# Designing a minibinder for an SCP2 domain-containing protein

The target is an SCP2 domain-containing protein from Chromadorea.

Target sequence: MMRDRAGKPKKTGSKSKSWDIDKKDRNREKTETETKDVVKQNPDAARSVKASVLYVITQNGKEAGKFTLDLKNEPFSVYQGDVKNGEKPTATVTVDDEDFVKIASGQLAPQKALMSGKLKVKGNVMVLQKLQGVMEKQKSKL

Starting binder: SNSSSSSSTIASLFFAILIQILLEILENGNPEDKEMIKLILRILRRIAGRHSPKARREIDEIERKIDEGASAEEIYELMESVRERFRRS

All structures and outcomes here are computational predictions about the interface, not measurements.

## The middle of helix 1

Where is the F14->K/I21->S variant predicted to land relative to the starting binder?

Result: Far below it, so the starting binder remains the template, the best design so far. Binder F14 rests against target Y55, F100 and A104, and binder I21 against target F67, V78, Y79 and Q80. With both replacements, no reliable binding pose emerges. Losing hydrophobic contact is a likely cause, but neither replacement can be blamed alone.

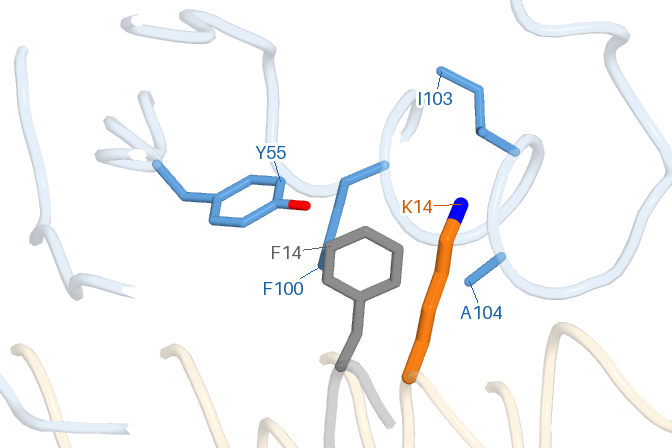
F14->K, with the old side chain gray, the new one orange, and target Y55, F100, I103 and A104 blue. These views use one predicted model apiece and draw its polar contacts as dashes; the discussion ignores those that don't recur across predictions.

What is the expected effect of I21->H on binding?

Result: It is expected to diminish binding greatly, and the template stays. The binder has no dependable pose, suggesting that a polar ring suits the greasy patch around target F67 and V78 poorly.

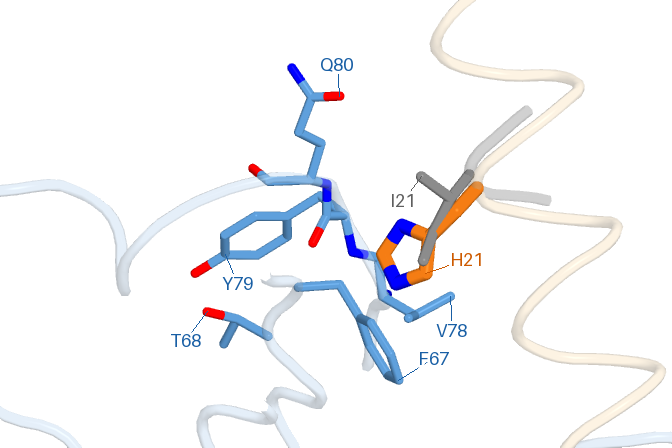
I21->H, overlaid on the template's pose, near target F67, V78, Y79 and Q80.

Is predicted binding diminished in the I21->L variant?

Result: No, it is enhanced, and this variant becomes the template. Leucine keeps contact with target F67, Y79 and Q80, though not V78. The pose shifts, and binder M36 gains contact with target F67 as binder I17 loses it. Leucine is similarly hydrophobic but branches farther from the backbone, which may fit better.

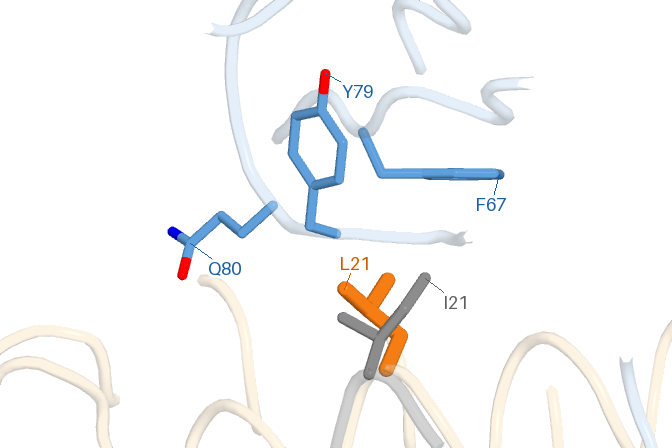
I21->L in the new pose, beside target F67, Y79 and Q80.

## Helix 4, helix 2 and sites along helix 1

Does E74->D/Y76->F raise, lower or preserve predicted binding?

Result: It preserves it, and the template is unchanged. On helix 4, binder position 74 makes no lasting target contact with either acid. The ring at binder position 76, now without its hydroxyl, trades target N27 for K30. Binder E73 picks up target N27, while binder I47 leaves target A104.

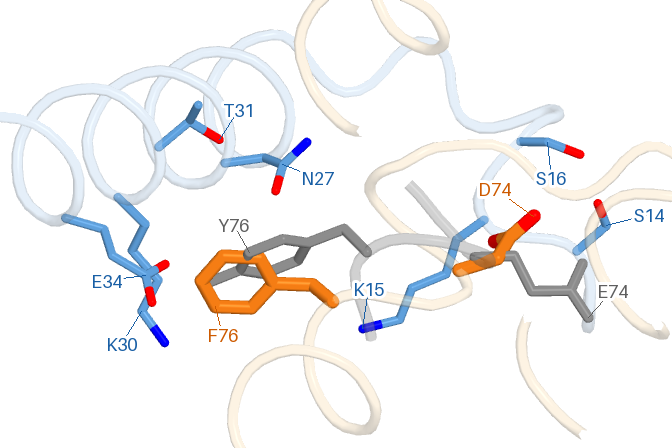
E74->D/Y76->F, with target residues including N27, K30, T31 and E34.

Where does the R46->I variant land relative to the template in the predictions?

Result: Far below it, so arginine stays. Binder R46, on helix 2, lies against target V101, whereas the variant cannot be placed reliably. In the starting design R46 also pairs with target E98, so a long, positive side chain may suit this acidic edge.

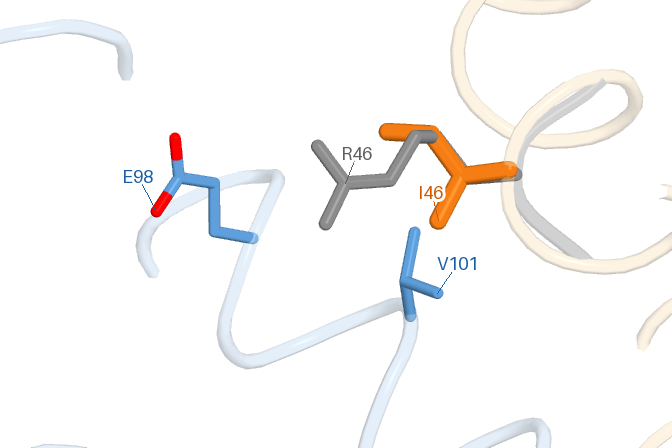
R46->I, overlaid on the template's pose, near target E98 and V101.

In short, how is S5->R expected to affect binding?

Result: It is expected to have essentially no effect and is not kept. Binder S5 makes a backbone hydrogen bond to target K139, while arginine finds no steady partner. The shifted pose lets binder R46 form a salt bridge with target E98, perhaps offsetting the loss.

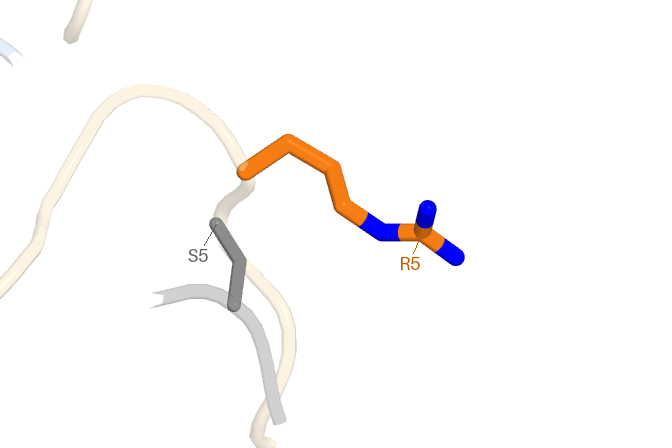
S5->R in the new pose, with no target residue close enough to draw.

Does the L39->N variant show diminished binding in the predictions?

Result: Yes, greatly diminished, and leucine stays. Binder L39 covers target I57 and A64, and with asparagine no credible pose appears. The side chains are roughly similar in size, so the likely problem is a polar amide facing nonpolar partners.

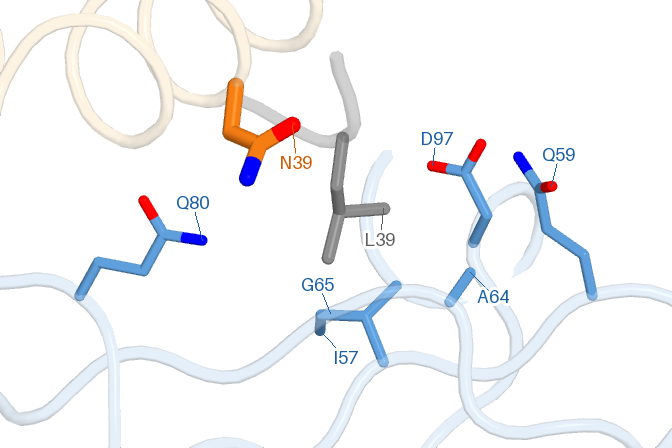
L39->N, with target residues including I57, Q59 and A64.

Is L21->F/E74->A predicted to raise, lower or preserve binding?

Result: It lowers it sharply, and both replacements are dropped. In the template, binder L21 meets target F67, Y79 and Q80, while binder E74 has no stable contact. The variant has no trustworthy pose. Phenylalanine may be too bulky here, although the pair does not isolate it.

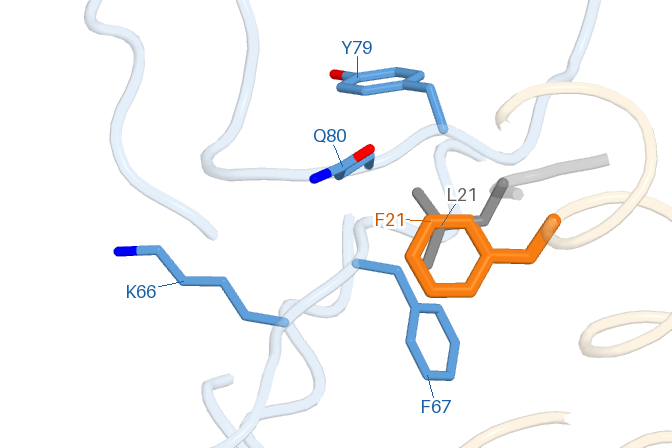
L21->F beside target K66, F67, Y79 and Q80.

Where is the D33->E/I43->R variant predicted to stand against the template?

Result: Far below it, so the template holds. Binder I43 sits on target F100 and V101. In a different pose, arginine instead forms salt bridges with target D97 and E98. Binder E33 hydrogen-bonds to target Q80, which D33 only grazes. The new polar contacts apparently cannot make up for the lost packing and altered pose.

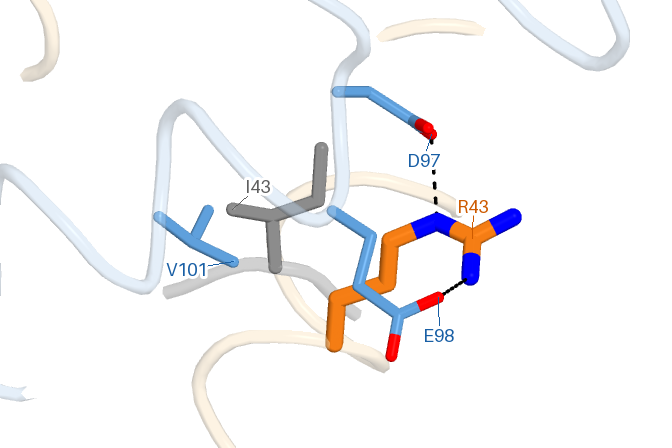
I43->R in the new pose, near target D97, E98 and V101.

What effect on binding is expected from R50->Y?

Result: Little or none, and arginine stays. Binder R50 touches target Q107, and tyrosine adds target V101 and S105. With the pose shifted, binder L18 also reaches target F100. These extra contacts bring no clear advantage, for reasons the structure leaves open.

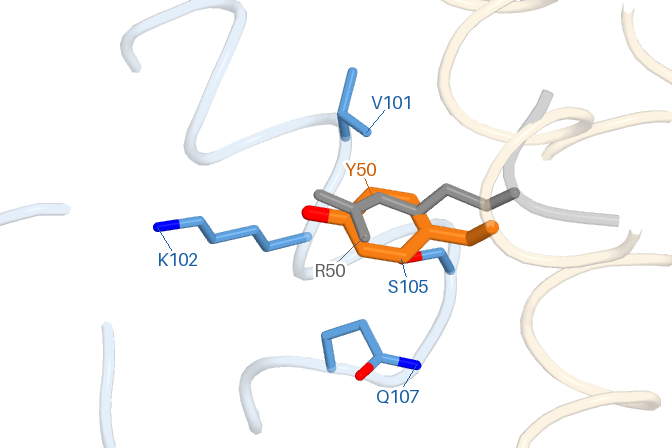
R50->Y beside target V101, K102, S105 and Q107.

## Helix 1 and its neighbours

Is modelled binding diminished by E24->K?

Result: No, it is enhanced, and K24 joins L21 in the template. Binder E24 has no consistent target contact, but lysine donates a hydrogen bond to the backbone of target V78. A charged glutamate cannot donate to a backbone carbonyl, which plausibly explains the gain.

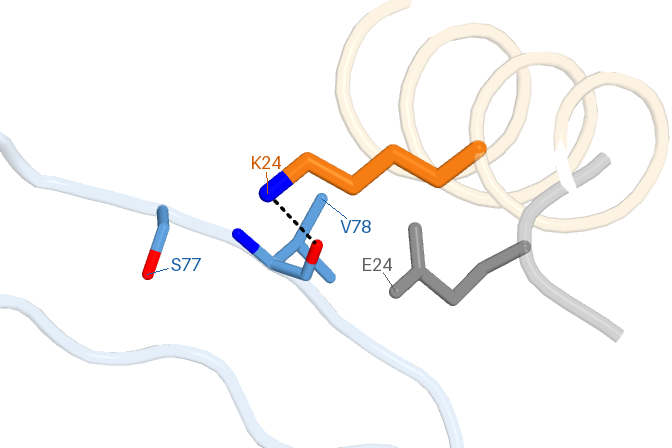
E24->K beside target S77 and V78.

Does L21->Q/L23->A raise, lower or preserve computed binding?

Result: It lowers it greatly, and neither replacement is kept. Binder L21 now nestles against target F67, V78, Y79 and Q80, while binder L23 only brushes target T31. The variant yields no convincing pose. A polar side chain at position 21 is the likelier cause, though it is not tested alone here.

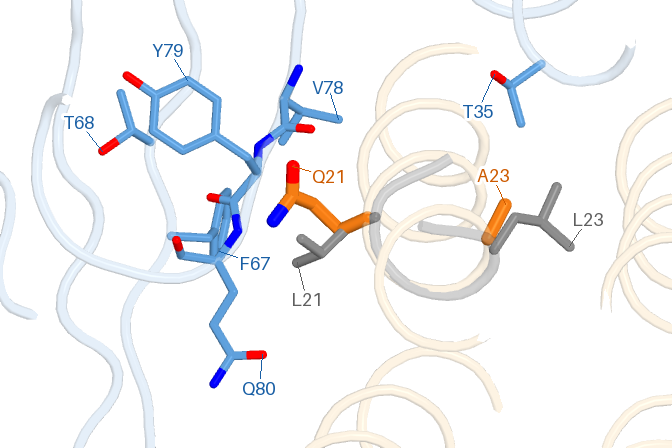
L21->Q/L23->A, overlaid on the template's pose, with target residues including T35, F67, V78 and Y79.

Where does the L21->I variant land in the predictions, compared with the template?

Result: Far below it, so leucine stays. Restoring isoleucine at the patch around target F67 and V78 leaves no reliable pose. Branching near the backbone may again fit less well. Yet the starting binder docks with I21, so the contacts do not explain the size of this drop.

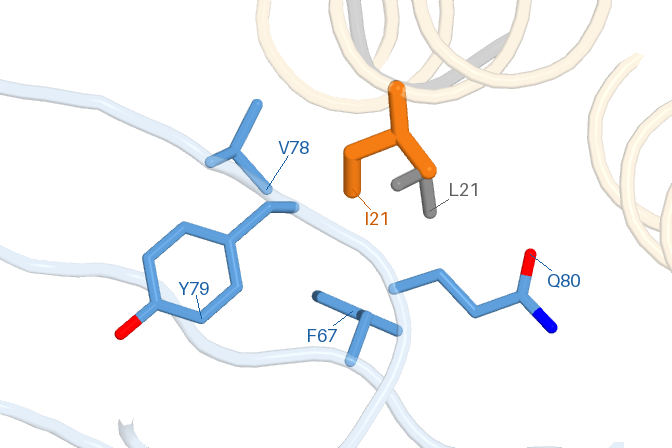
L21->I, overlaid on the template's pose, near target F67, V78, Y79 and Q80.

What is L13->N/L23->K expected to do to binding?

Result: It is expected to enhance binding greatly, and both replacements enter the template. Binder L13 simply leans on target M135. Asparagine keeps that contact, adds target K139, and hydrogen-bonds to the backbone of target M135, Q138 and S140. Binder position 23 gives up its faint contact with target T31.

As the pose shifts, binder S7 bonds to the backbone of target G106, binder T9 meets target E136 and Q138, and binder Y76 leaves target E34. The asparagine's hydrogen bonds are a plausible explanation, but the gain belongs to the pair.

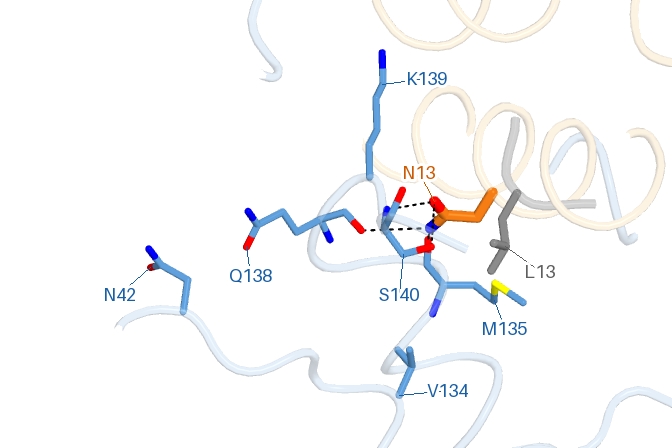
L13->N, with target residues including M135, Q138, K139 and S140.

Is binding predicted to be diminished in the F14->W variant?

Result: No, it is about the same, and phenylalanine stays. Binder F14 contacts target F100, A104 and M135, and tryptophan also reaches target Y55 and F67. The site seems to accept a larger aromatic ring without rewarding it.

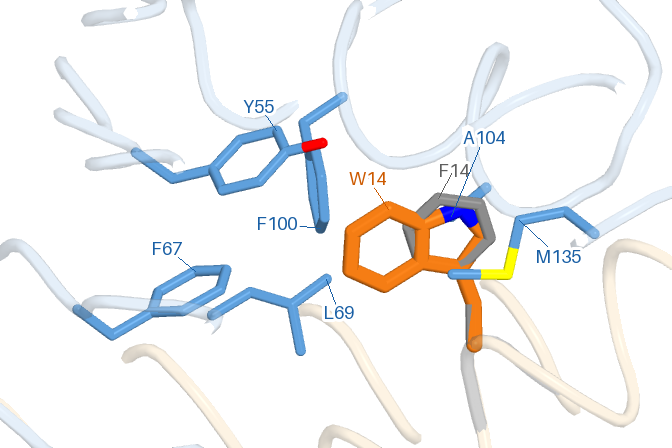
F14->W in the new pose, among target Y55, F67, L69, F100, A104 and M135.

Would F14->W/R87->E be expected to raise, lower or preserve binding?

Result: To preserve it, leaving the template unchanged. Tryptophan makes the same contacts as before. On helix 4, binder position 87 keeps its backbone hydrogen bond to target K139, which may be why reversing its charge matters little. Binder S12 loses contact with that lysine.

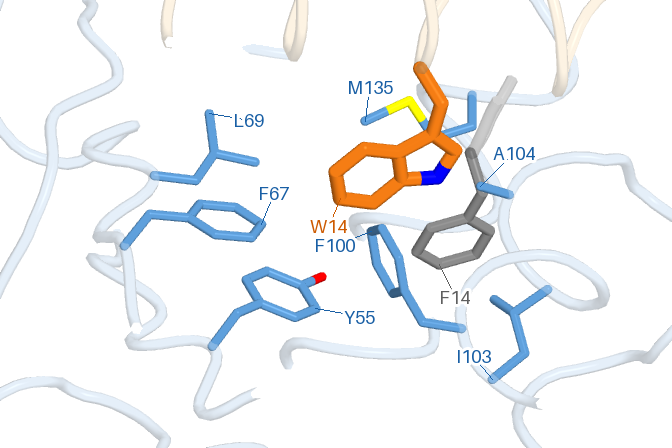
F14->W, with target residues including Y55, F67, F100, I103 and M135.

Where is the N13->F/D33->N variant predicted to land relative to the template?

Result: Below it, so neither replacement is carried forward. Phenylalanine touches target L69 and M135 but cannot make asparagine's side-chain hydrogen bonds. The pose shifts, and binder S7 and I10 lose their hydrogen bonds to the target backbone too. Binder N33 still bonds to target Q80, which points toward position 13 without isolating it.

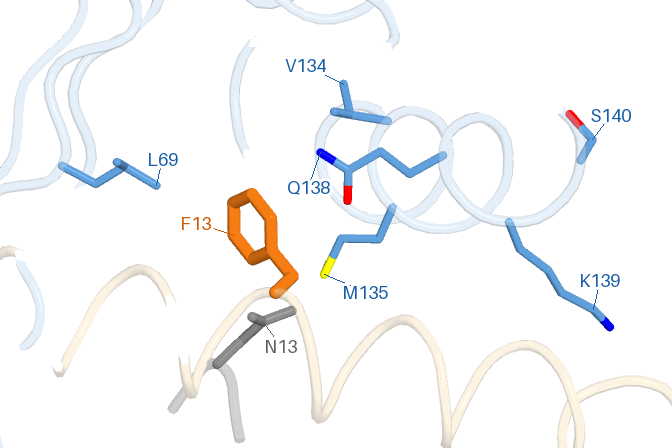
N13->F, with target residues including L69, M135, Q138 and S140.

Briefly, what is the expected effect of D33->E on binding?

Result: It is expected to diminish binding, and aspartate stays. Binder D33, on helix 2, hydrogen-bonds to target Q80, whereas glutamate here only rests against it. Binder K24 also loses its bond to the backbone of target V78. The charge is unchanged, so the extra length probably fits this pose poorly.

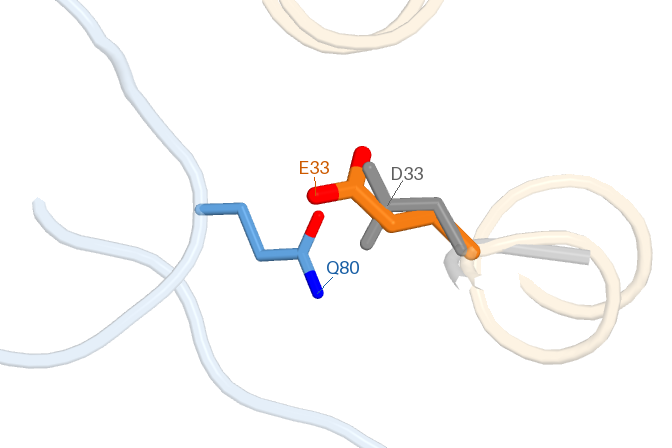
D33->E beside target Q80.

## The whole interface

The best design carries L13->N/I21->L/L23->K/E24->K. It is predicted to bind far better than the starting binder, with a confidently modelled interface.

Final binder: SNSSSSSSTIASNFFAILIQLLKKILENGNPEDKEMIKLILRILRRIAGRHSPKARREIDEIERKIDEGASAEEIYELMESVRERFRRS

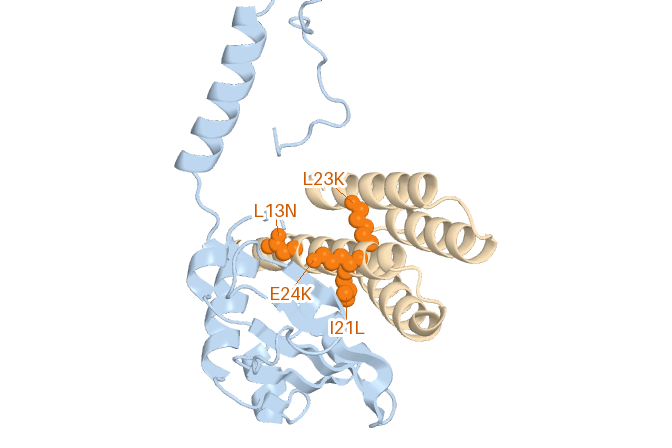
The final complex, with the target pale blue, the binder pale orange and side chains that differ from the start as orange spheres.

The predictions favor a hydrophobic centre. On helix 1, that means leucine at binder position 21, against target F67, V78, Y79 and Q80, and phenylalanine or tryptophan at position 14, over target F100 and A104. On helix 2, they favor keeping binder L39 against target I57 and A64, and binder I43 against target F100 and V101.

Around that centre, they favor polar side chains with suitable reach: binder K24 for the backbone of target V78, binder D33 for target Q80, and binder R46 beside target V101. Binder N13, introduced together with K23, engages the target backbone at M135, Q138 and S140.

They disfavor polar or charged replacements in the centre, isoleucine at binder position 21 or 46, and glutamate at 33. Phenylalanine at 13 or 21 also looks unfavorable, though each appears only in a paired variant. Extra contacts from bigger rings at 14 or a ring at 50 bring no clear predicted benefit.